# Fitting a minibinder to a Bacteroides DUF4304 protein

The surface in question belongs to a DUF4304 domain-containing protein from Bacteroides. It combines strands, loops and nearby helices, with aromatic side chains scattered among polar ones. The binder is a helical protein of 65 residues.

Target sequence: MENCSRYLLIMDSKEFKKRFGKIAKSYGFKSAYGGWYKENDECISLFWLQKSSYVNEFYLNLRAYIQGAFDRHYSINKEIMKSSFGHVIDQITGNSIFDLEDVTMSDEERTKRLEATFSDVIVPFTTQTLSKVGIIKMFEEKRIYLTPAVREELGIE

Starting binder: SREEEIKEMLEIMREFLSEYIDDEKEIEAILEQIEYLMEKFEDNPEKTYEYLERVADEVIEKYAQ

A model of the two together, with the target as the first chain:
Amino acid sequence: MENCSRYLLIMDSKEFKKRFGKIAKSYGFKSAYGGWYKENDECISLFWLQKSSYVNEFYLNLRAYIQGAFDRHYSINKEIMKSSFGHVIDQITGNSIFDLEDVTMSDEERTKRLEATFSDVIVPFTTQTLSKVGIIKMFEEKRIYLTPAVREELGIE
Amino acid sequence: SREEEIKEMLEIMREFLSEYIDDEKEIEAILEQIEYLMEKFEDNPEKTYEYLERVADEVIEKYAQ
């Protein structure tokens, strides 16, 4: 007897991204240019899902930009949202919730893990990278990498 | 080894970036970001090549115009 819908089906990438975005919206993130962000007068903090060209999975990209750094004002646009670069960069990979071929996880369990990923990873990252003080503290704690150029802009070593 | 593979890729990328970017400090900043993310990919060549392809396309679009 075949299972019709929802039991062990491979999740569609568009449905996953829609579900991911719904959770992002519930945490107050705005969406633009295929990604999600928050911003204030000091920083932009953003994330987006990159679909693998080889396997049915996503990579979660995290970025932040410091307003005024390099004598520049940053605005959300297509270039900023999906850049391979940033003042703070990170990528979350190898997590089974982003592997859409994983049939051992129910839709309910995947949703719970997505919510945990937001509360444990995305929200803490974006909250702390929305200020220069937060970025500096993360760097001092060895939680992020900052290039020498960004450290100079922040007045740190 | 993995470390040697990363170093080889960084040298290839350095040669590529030098064709488009004159500022050596800018090249080094880009390479440091590449190295950081490649280390996070662990031994996953698909993620590595996808990332490096995006970097190359972005550099060409930004500097070849």
């Amino acid at each position: 007897m075949e299972n019709c819908s929802r039991y062990l089906l491979i999740m569609d990438s568009k449905e996953f991204k829609k579900r991911f975005g719904k959770i992002a919206k519930s945490y107050g993130f705005k969406s633009a240019y295929g990604g999600w962000y928050k911003e204030n007068d000091e920083c932009i903090s953003l994330f987006w899902l990159q679909k693998s060209s080889y396997v049915n999975e996503f990579y979660l990209n995290l970025r932040a930009y410091i307003q005024g750094a390099f004598d520049r004002h940053y605005s959300i646009n297509k270039e900023i949202m999906k850049s391979s670069f940033g003042h703070v960069i990170d990528q979350i990979t190898g997590n089974s919730i982003f592997d859409l071929e994983d049939v051992t996880m129910s839709d309910e369990e995947r949703t719970k893990r997505l919510e945990a990923t937001f509360s444990d990873v995305i929200v803490p990252f974006t909250t702390q990278t929305l200020s220069k003080v937060g970025i500096i503290k993360m760097f001092e704690e060895k939680r992020i990498y900052l290039t020498p150029a960004v450290r100079e802009e922040l007045g740190i070593e | 080894s993995r470390e040697e593979e990363i170093k080889e890729m960084l040298e290839i990328m350095r040669e590529f970036l030098s064709e488009y970017i004159d500022d050596e400090k800018e090249i080094e900043a880009i390479l440091e970001q590449i190295e950081y993310l490649m280390e996070k990919f662990e031994d996953n060549p698909e993620k590595t090549y996808e990332y490096l392809e995006r970097v190359a396309d972005e550099v060409i679009e930004k500097y070849a115009q």

All structures and outcomes here come from computation, not experiment. Each candidate makes replacements in the working design, the best binder so far, and is compared with it.

## 1. Tyr49→Phe

Tyr49 sits in the binder's third helix. The starting design has no reliable placement on the target, so its contacts are unknown. Grafting Tyr49→Phe onto it leaves the predicted grip about the same. Removing the hydroxyl does not settle the placement, and Tyr49 stays.

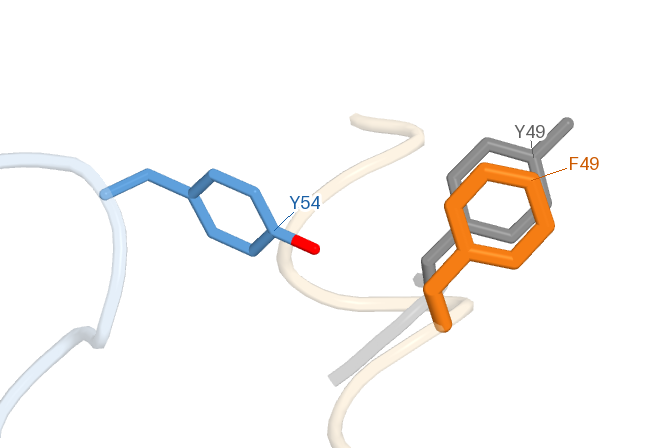
Tyr49→Phe near target Tyr54, with the old side chain in gray, the new one in orange and the target in blue. These views use one predicted model apiece and draw its polar contacts as dashes; a bond that most other predictions lack is treated as absent in the text.

## 2. Glu46→Asp/Glu58→Ser

Both glutamates are in the third helix, with no established partners. Modeling suggests that, with these shorter side chains, the binder loses affinity. Its position remains uncertain, so no contact explains the loss.

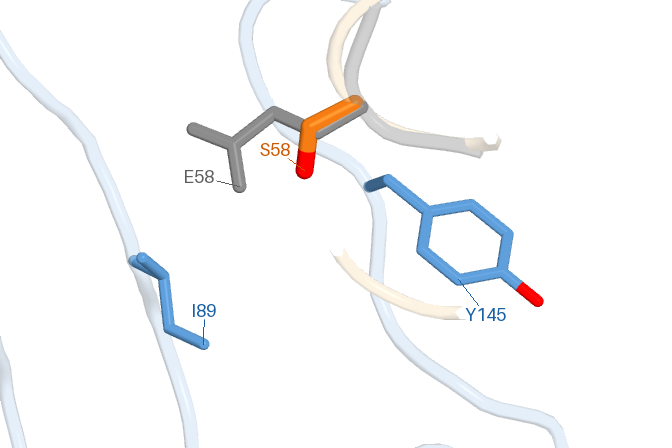
Glu58→Ser with target Ile89 and Tyr145, the old binder laid onto the new pose.

## 3. Lys47→Val/Glu58→His

This pair replaces two charged residues in the third helix, neither with known contacts. The change seems to hurt predicted binding. The binder still has no clear position, and either replacement could be responsible.

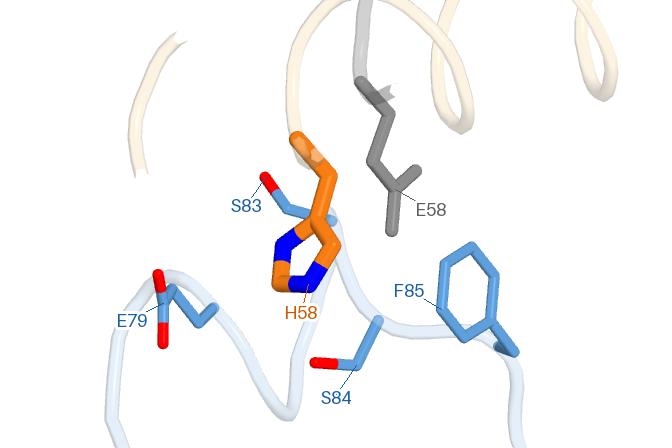
Glu58→His with target Glu79, Ser83, Ser84 and Phe85.

## 4. Tyr51→Pro/Glu58→Ala

Tyr51, like Glu58, is a third-helix residue without assigned contacts. With both replaced, predicted affinity decreases. No dependable pose emerges. Proline may disrupt the helix, although every candidate lacking Glu58 has also fared worse.

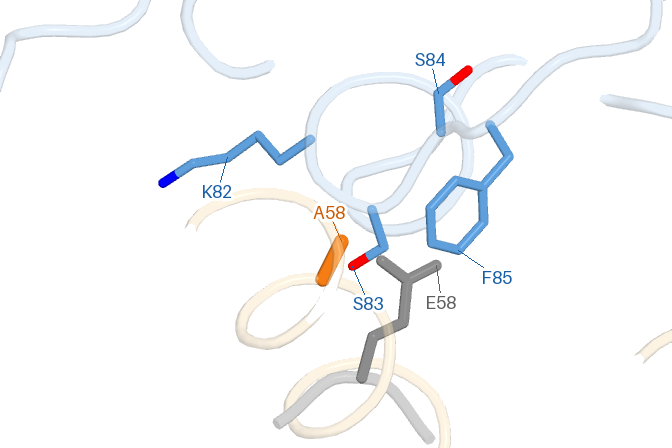
Glu58→Ala with target Lys82, Ser83, Ser84 and Phe85.

## 5. Glu50→Thr

Here a third-helix acid with unknown partners becomes short, neutral and branched. The thing to know about Glu50→Thr is that it weakens the predicted interaction. The pose stays unresolved, but the lone replacement suggests that the carboxylate may be useful.

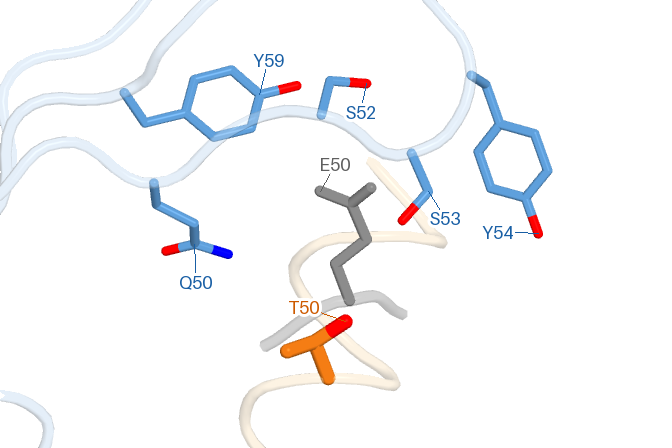
Glu50→Thr with target Gln50, Ser52, Ser53, Tyr54 and Tyr59.

## 6. Lys47→Leu

Lys47, still without defined contacts, is now replaced alone. Putting leucine there loosens the predicted grip. Without a trustworthy pose the reason is unclear, but neither hydrophobic residue tried here has produced a better candidate. The starting binder remains the working design.

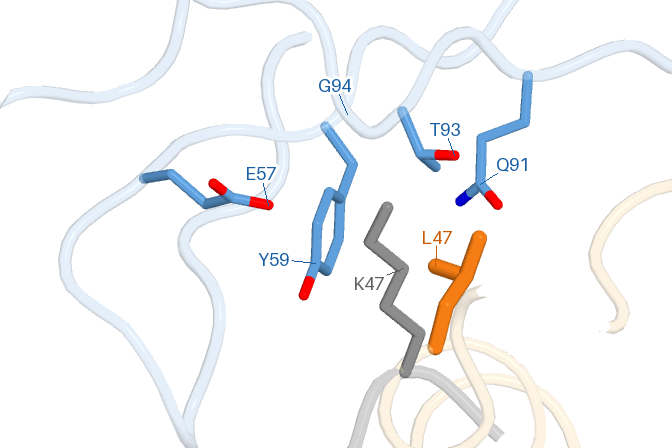
Lys47→Leu with target Glu57, Tyr59, Gln91, Thr93 and Gly94.

## 7. Glu46→Val

Glu46 has no known partner, and this time it becomes a small hydrophobic residue. Modeling suggests that the binder gains affinity. It now takes a definite pose, with Val46 resting against target Tyr54. A nonpolar side chain probably suits that ring better than an acid, which is costly to strip of water. Val46 is carried forward.

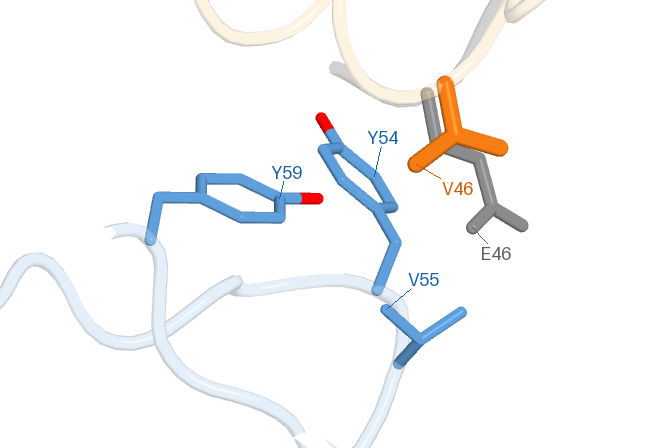
Glu46→Val with target Tyr54, Val55 and Tyr59.

## 8. Tyr36→Met/Glu53→Leu

Tyr36, in the binder's second helix, lies against target Ile89 and Tyr145. Glu53, in the third, hydrogen-bonds to target Tyr54. The double change seems to hurt predicted binding. The pose becomes uncertain again. Methionine lacks the flat ring and leucine cannot make the hydrogen bond, so either loss could matter.

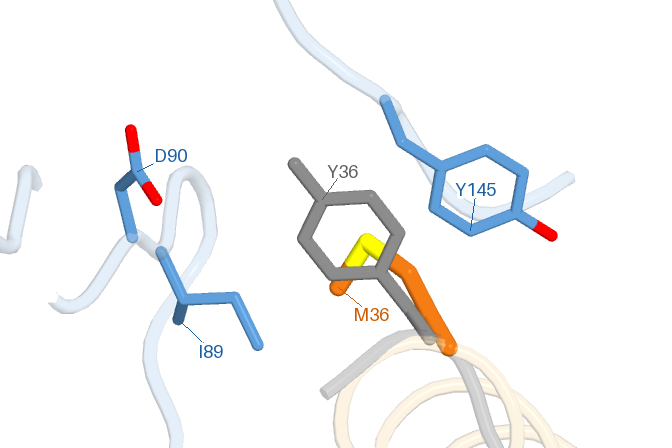
Tyr36→Met with target Ile89, Asp90 and Tyr145.

## 9. Tyr36→Met/Phe41→His

Tyr36 again gives up its place against target Ile89 and Tyr145, now along with Phe41, a second-helix residue touching target Gln91. With this pair, predicted affinity falls sharply. The binder has no reliable placement. Both aromatics may help seat the helix, though neither is tested alone, and the working design keeps them.

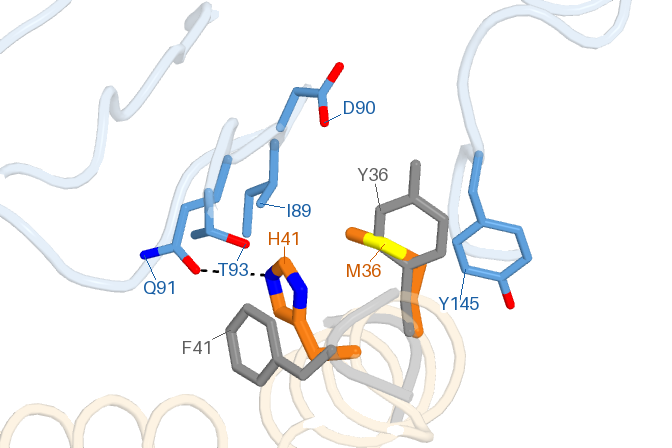
Tyr36→Met/Phe41→His with target Ile89, Asp90, Gln91, Thr93 and Tyr145.

## 10. Ala29→Glu/Glu50→Asp

Ala29, in the second helix, only grazes target Thr147. Glu50 hydrogen-bonds to target Ser52, Tyr59 and the Ser53 backbone, and nestles against Tyr54. Together, these replacements greatly strengthen the predicted interaction.

Glu29 reaches Thr147 and hydrogen-bonds to it, while Asp50 keeps the glutamate's partners with a shorter side chain. Elsewhere, binder Glu32 meets target Thr147 and binder Tyr51 bonds to the target's Ser84 backbone, though Glu58 leaves target Phe85. The gain could come from the new bonds, a less flexible acid at position 50, or both. Both replacements are kept.

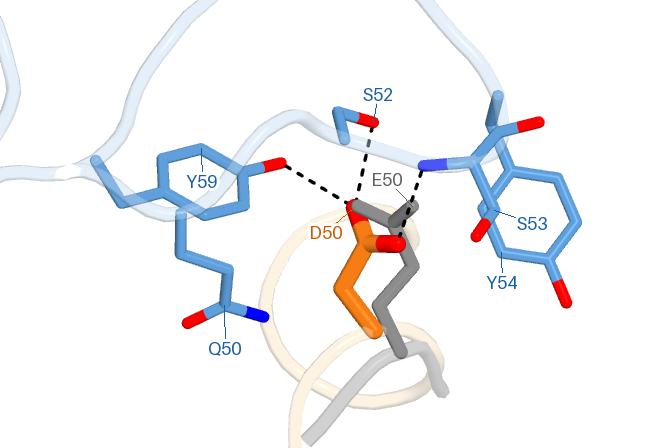
Glu50→Asp with target Gln50, Ser52, Ser53, Tyr54 and Tyr59.

## 11. Ile30→Leu/Glu32→Leu

In the second helix, Ile30 touches target Phe85, while Glu32 hydrogen-bonds to target Tyr145 and rests on Thr147 and Pro148. Grafting in both leucines improves the predicted grip.

Leu30 stays on Phe85, now joined by binder Ile34 and Glu58. Leu32 loses the hydrogen bond but still covers Thr147 and Pro148. Better nonpolar packing and leucine's preference for helices may outweigh that loss, as well as the approach of binder Lys62 to the like-charged target Arg72. The pair enters the working design.

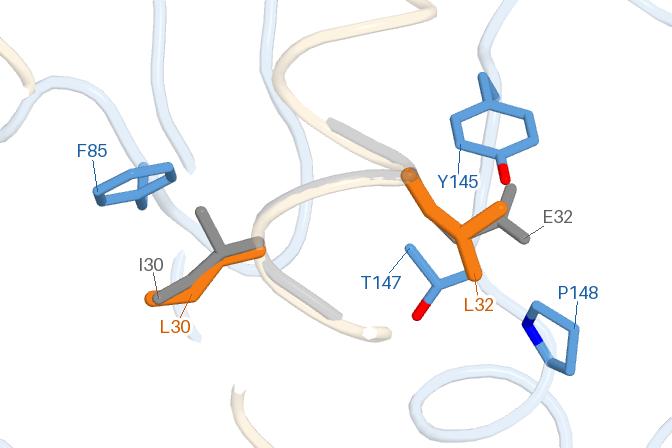
Ile30→Leu/Glu32→Leu with target Phe85, Tyr145, Thr147 and Pro148.

## 12. Arg54→Leu/Val55→His

Arg54, in the third helix, lies along target Trp48 and Gln50 and hydrogen-bonds to the Lys82 backbone. Its neighbor Val55 touches target Phe85. Modeling suggests that, with both replaced, the binder loses much of its affinity.

Leu54 contacts Trp48 and Ser84 but loses Gln50 and the backbone bond. His55 meets Ser84 and Phe85. Arginine's reach and polar tip may be missed, or histidine may fit poorly where valine sat.

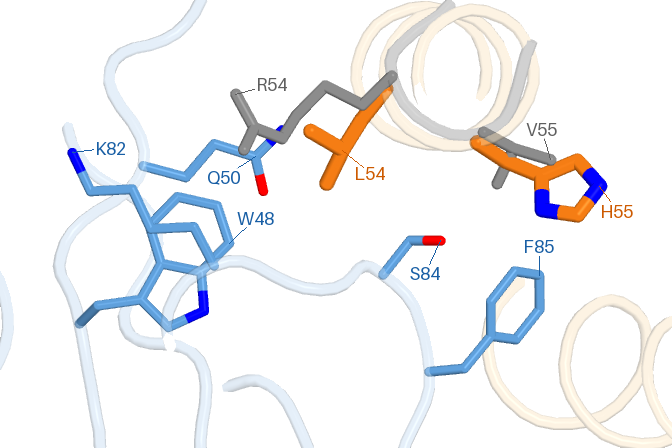
Arg54→Leu/Val55→His with target Trp48, Gln50, Lys82, Ser84 and Phe85.

## 13. Gln33→Glu/Asp50→Gly

Gln33, in the second helix, packs against target Phe85 and Ile89 and bonds to the Gly86 backbone. Asp50 holds the hydrogen bonds around target Ser52 and Tyr59. This change seems to hurt predicted binding badly. The pose is no longer dependable. Glutamate puts a charge beside hydrophobic residues, while glycine removes the bonding side chain and favors helices poorly. Either could explain the drop.

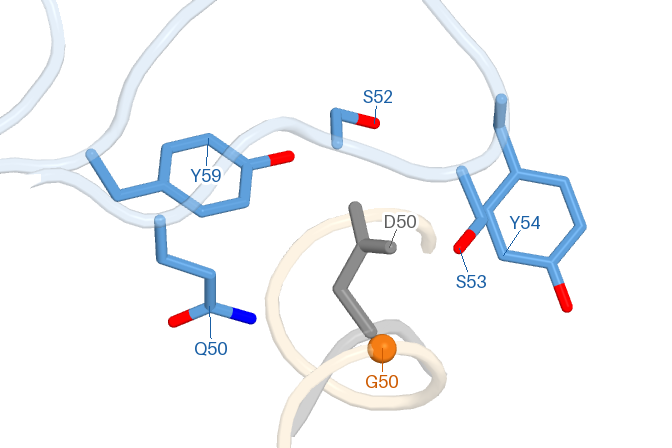
Asp50→Gly with target Gln50, Ser52, Ser53, Tyr54 and Tyr59, the candidate laid onto the earlier design's pose.

## 14. Leu30→Lys/Tyr51→Leu

Binder Leu30 touches target Phe85, and Tyr51 rests on target Ser84 and bonds to its backbone. With these replacements, predicted affinity stays about where it is.

Lys30 still meets Phe85, presumably through its hydrocarbon stem. Leu51 makes no lasting contact, and binder Leu32, Leu37 and Arg54 each lose a partner. The contacts do not explain why this costs so little. The working design is unchanged.

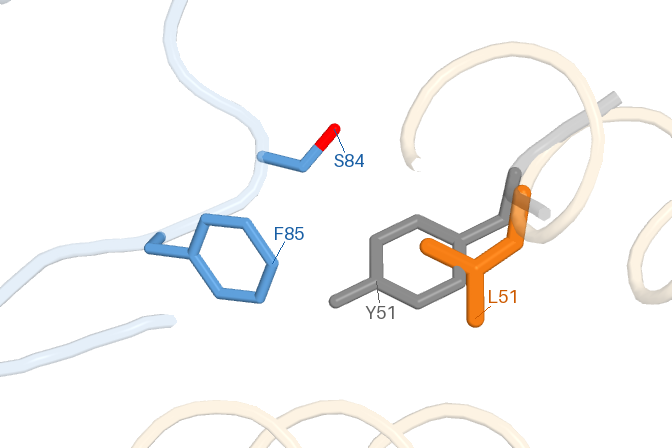
Tyr51→Leu with target Ser84 and Phe85.

## 15. Leu37→Val/Asp50→Ser

Leu37, in the second helix, covers target Ile89 and Asp90. Asp50 bonds to target Ser52, Tyr59 and the Ser53 backbone. Shortening both weakens the predicted interaction.

Val37 only brushes target Ile89 and Gln91, and Ser50 touches Tyr54 without the hydrogen bonds. Binder Lys47, Tyr49 and Tyr51 also lose contacts. Both new side chains may lack reach, and the result fits a preference for an acid at position 50. Neither is kept.

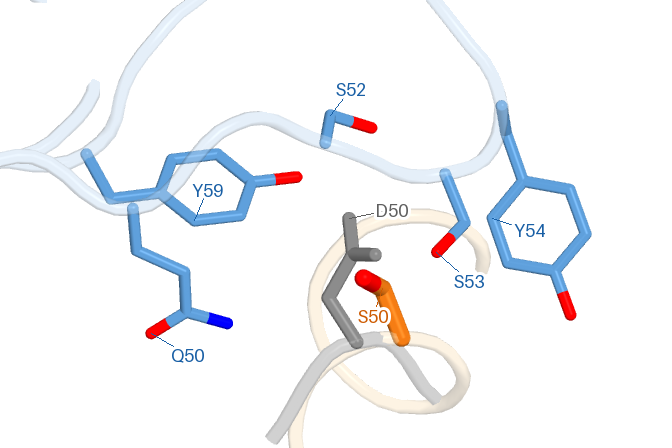
Asp50→Ser with target Gln50, Ser52, Ser53, Tyr54 and Tyr59.

## 16. Glu29→Tyr/Tyr51→Phe

Binder Glu29 hydrogen-bonds to target Thr147, and Tyr51 to the target's Ser84 backbone. Grafting in this pair leaves the predicted grip roughly unchanged.

Tyr29 bonds to the target's Gly86 backbone and spreads over Thr147, Ala149 and Val150. Phe51 only skims target Gln50 and Ser84, while binder Leu32 and Arg54 lose Thr147 and Gln50, respectively. Gains and losses may cancel, and the working design stands.

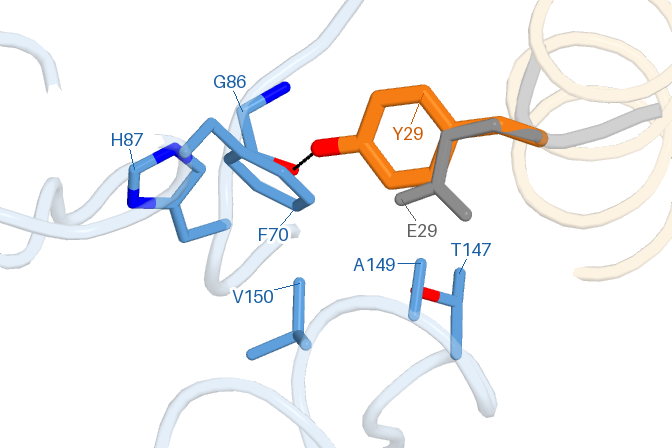
Glu29→Tyr with target Phe70, Gly86, His87, Thr147, Ala149 and Val150.

## The resulting design

The best design is candidate 11, carrying Ala29→Glu/Ile30→Leu/Glu32→Leu/Glu46→Val/Glu50→Asp. It has a well-defined modeled interface and is predicted to bind far better than the starting binder.

Final binder: SREEEIKEMLEIMREFLSEYIDDEKEIEELLLQIEYLMEKFEDNPVKTYDYLERVADEVIEKYAQ

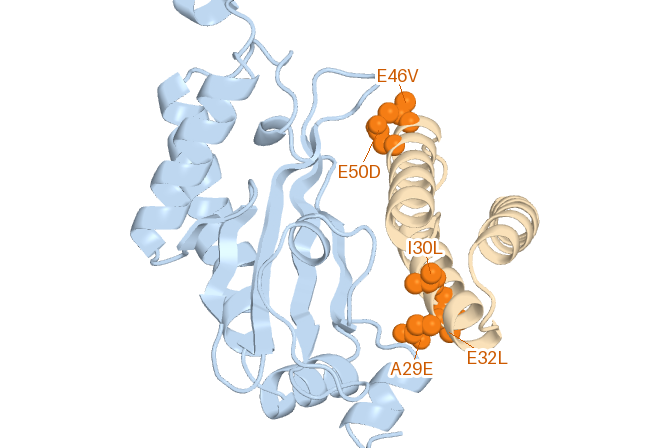
The final complex, with the target in pale blue, the binder in pale orange and side chains that differ from the start as orange spheres.

## What this target wants

On the binder's third helix, the predictions favor a small hydrophobic residue at 46 against target Tyr54, the only gain traced to a single replacement. They also favor an acid at 50, bonding to target Ser52, Ser53 and Tyr59, and Arg54 and Val55 reaching target Trp48 and Phe85. Lys47 and Glu58 look worth keeping.

On the second helix, they favor nonpolar packing on target Phe85, Ile89 and Pro148, supplied by leucines at 30, 32 and 37 and by Tyr36. Neutral Gln33 and aromatic Phe41 complete that face. Position 29 seems to accept glutamate or tyrosine near target Thr147, while positions 30 and 51 appear tolerant.

The predictions argue against small neutral residues at 50, a charge at 33, proline at 51, and giving up the aromatics at 36 and 41 or the arginine at 54. Most of this evidence comes from paired replacements, so it is firmer for the combinations than for any one residue.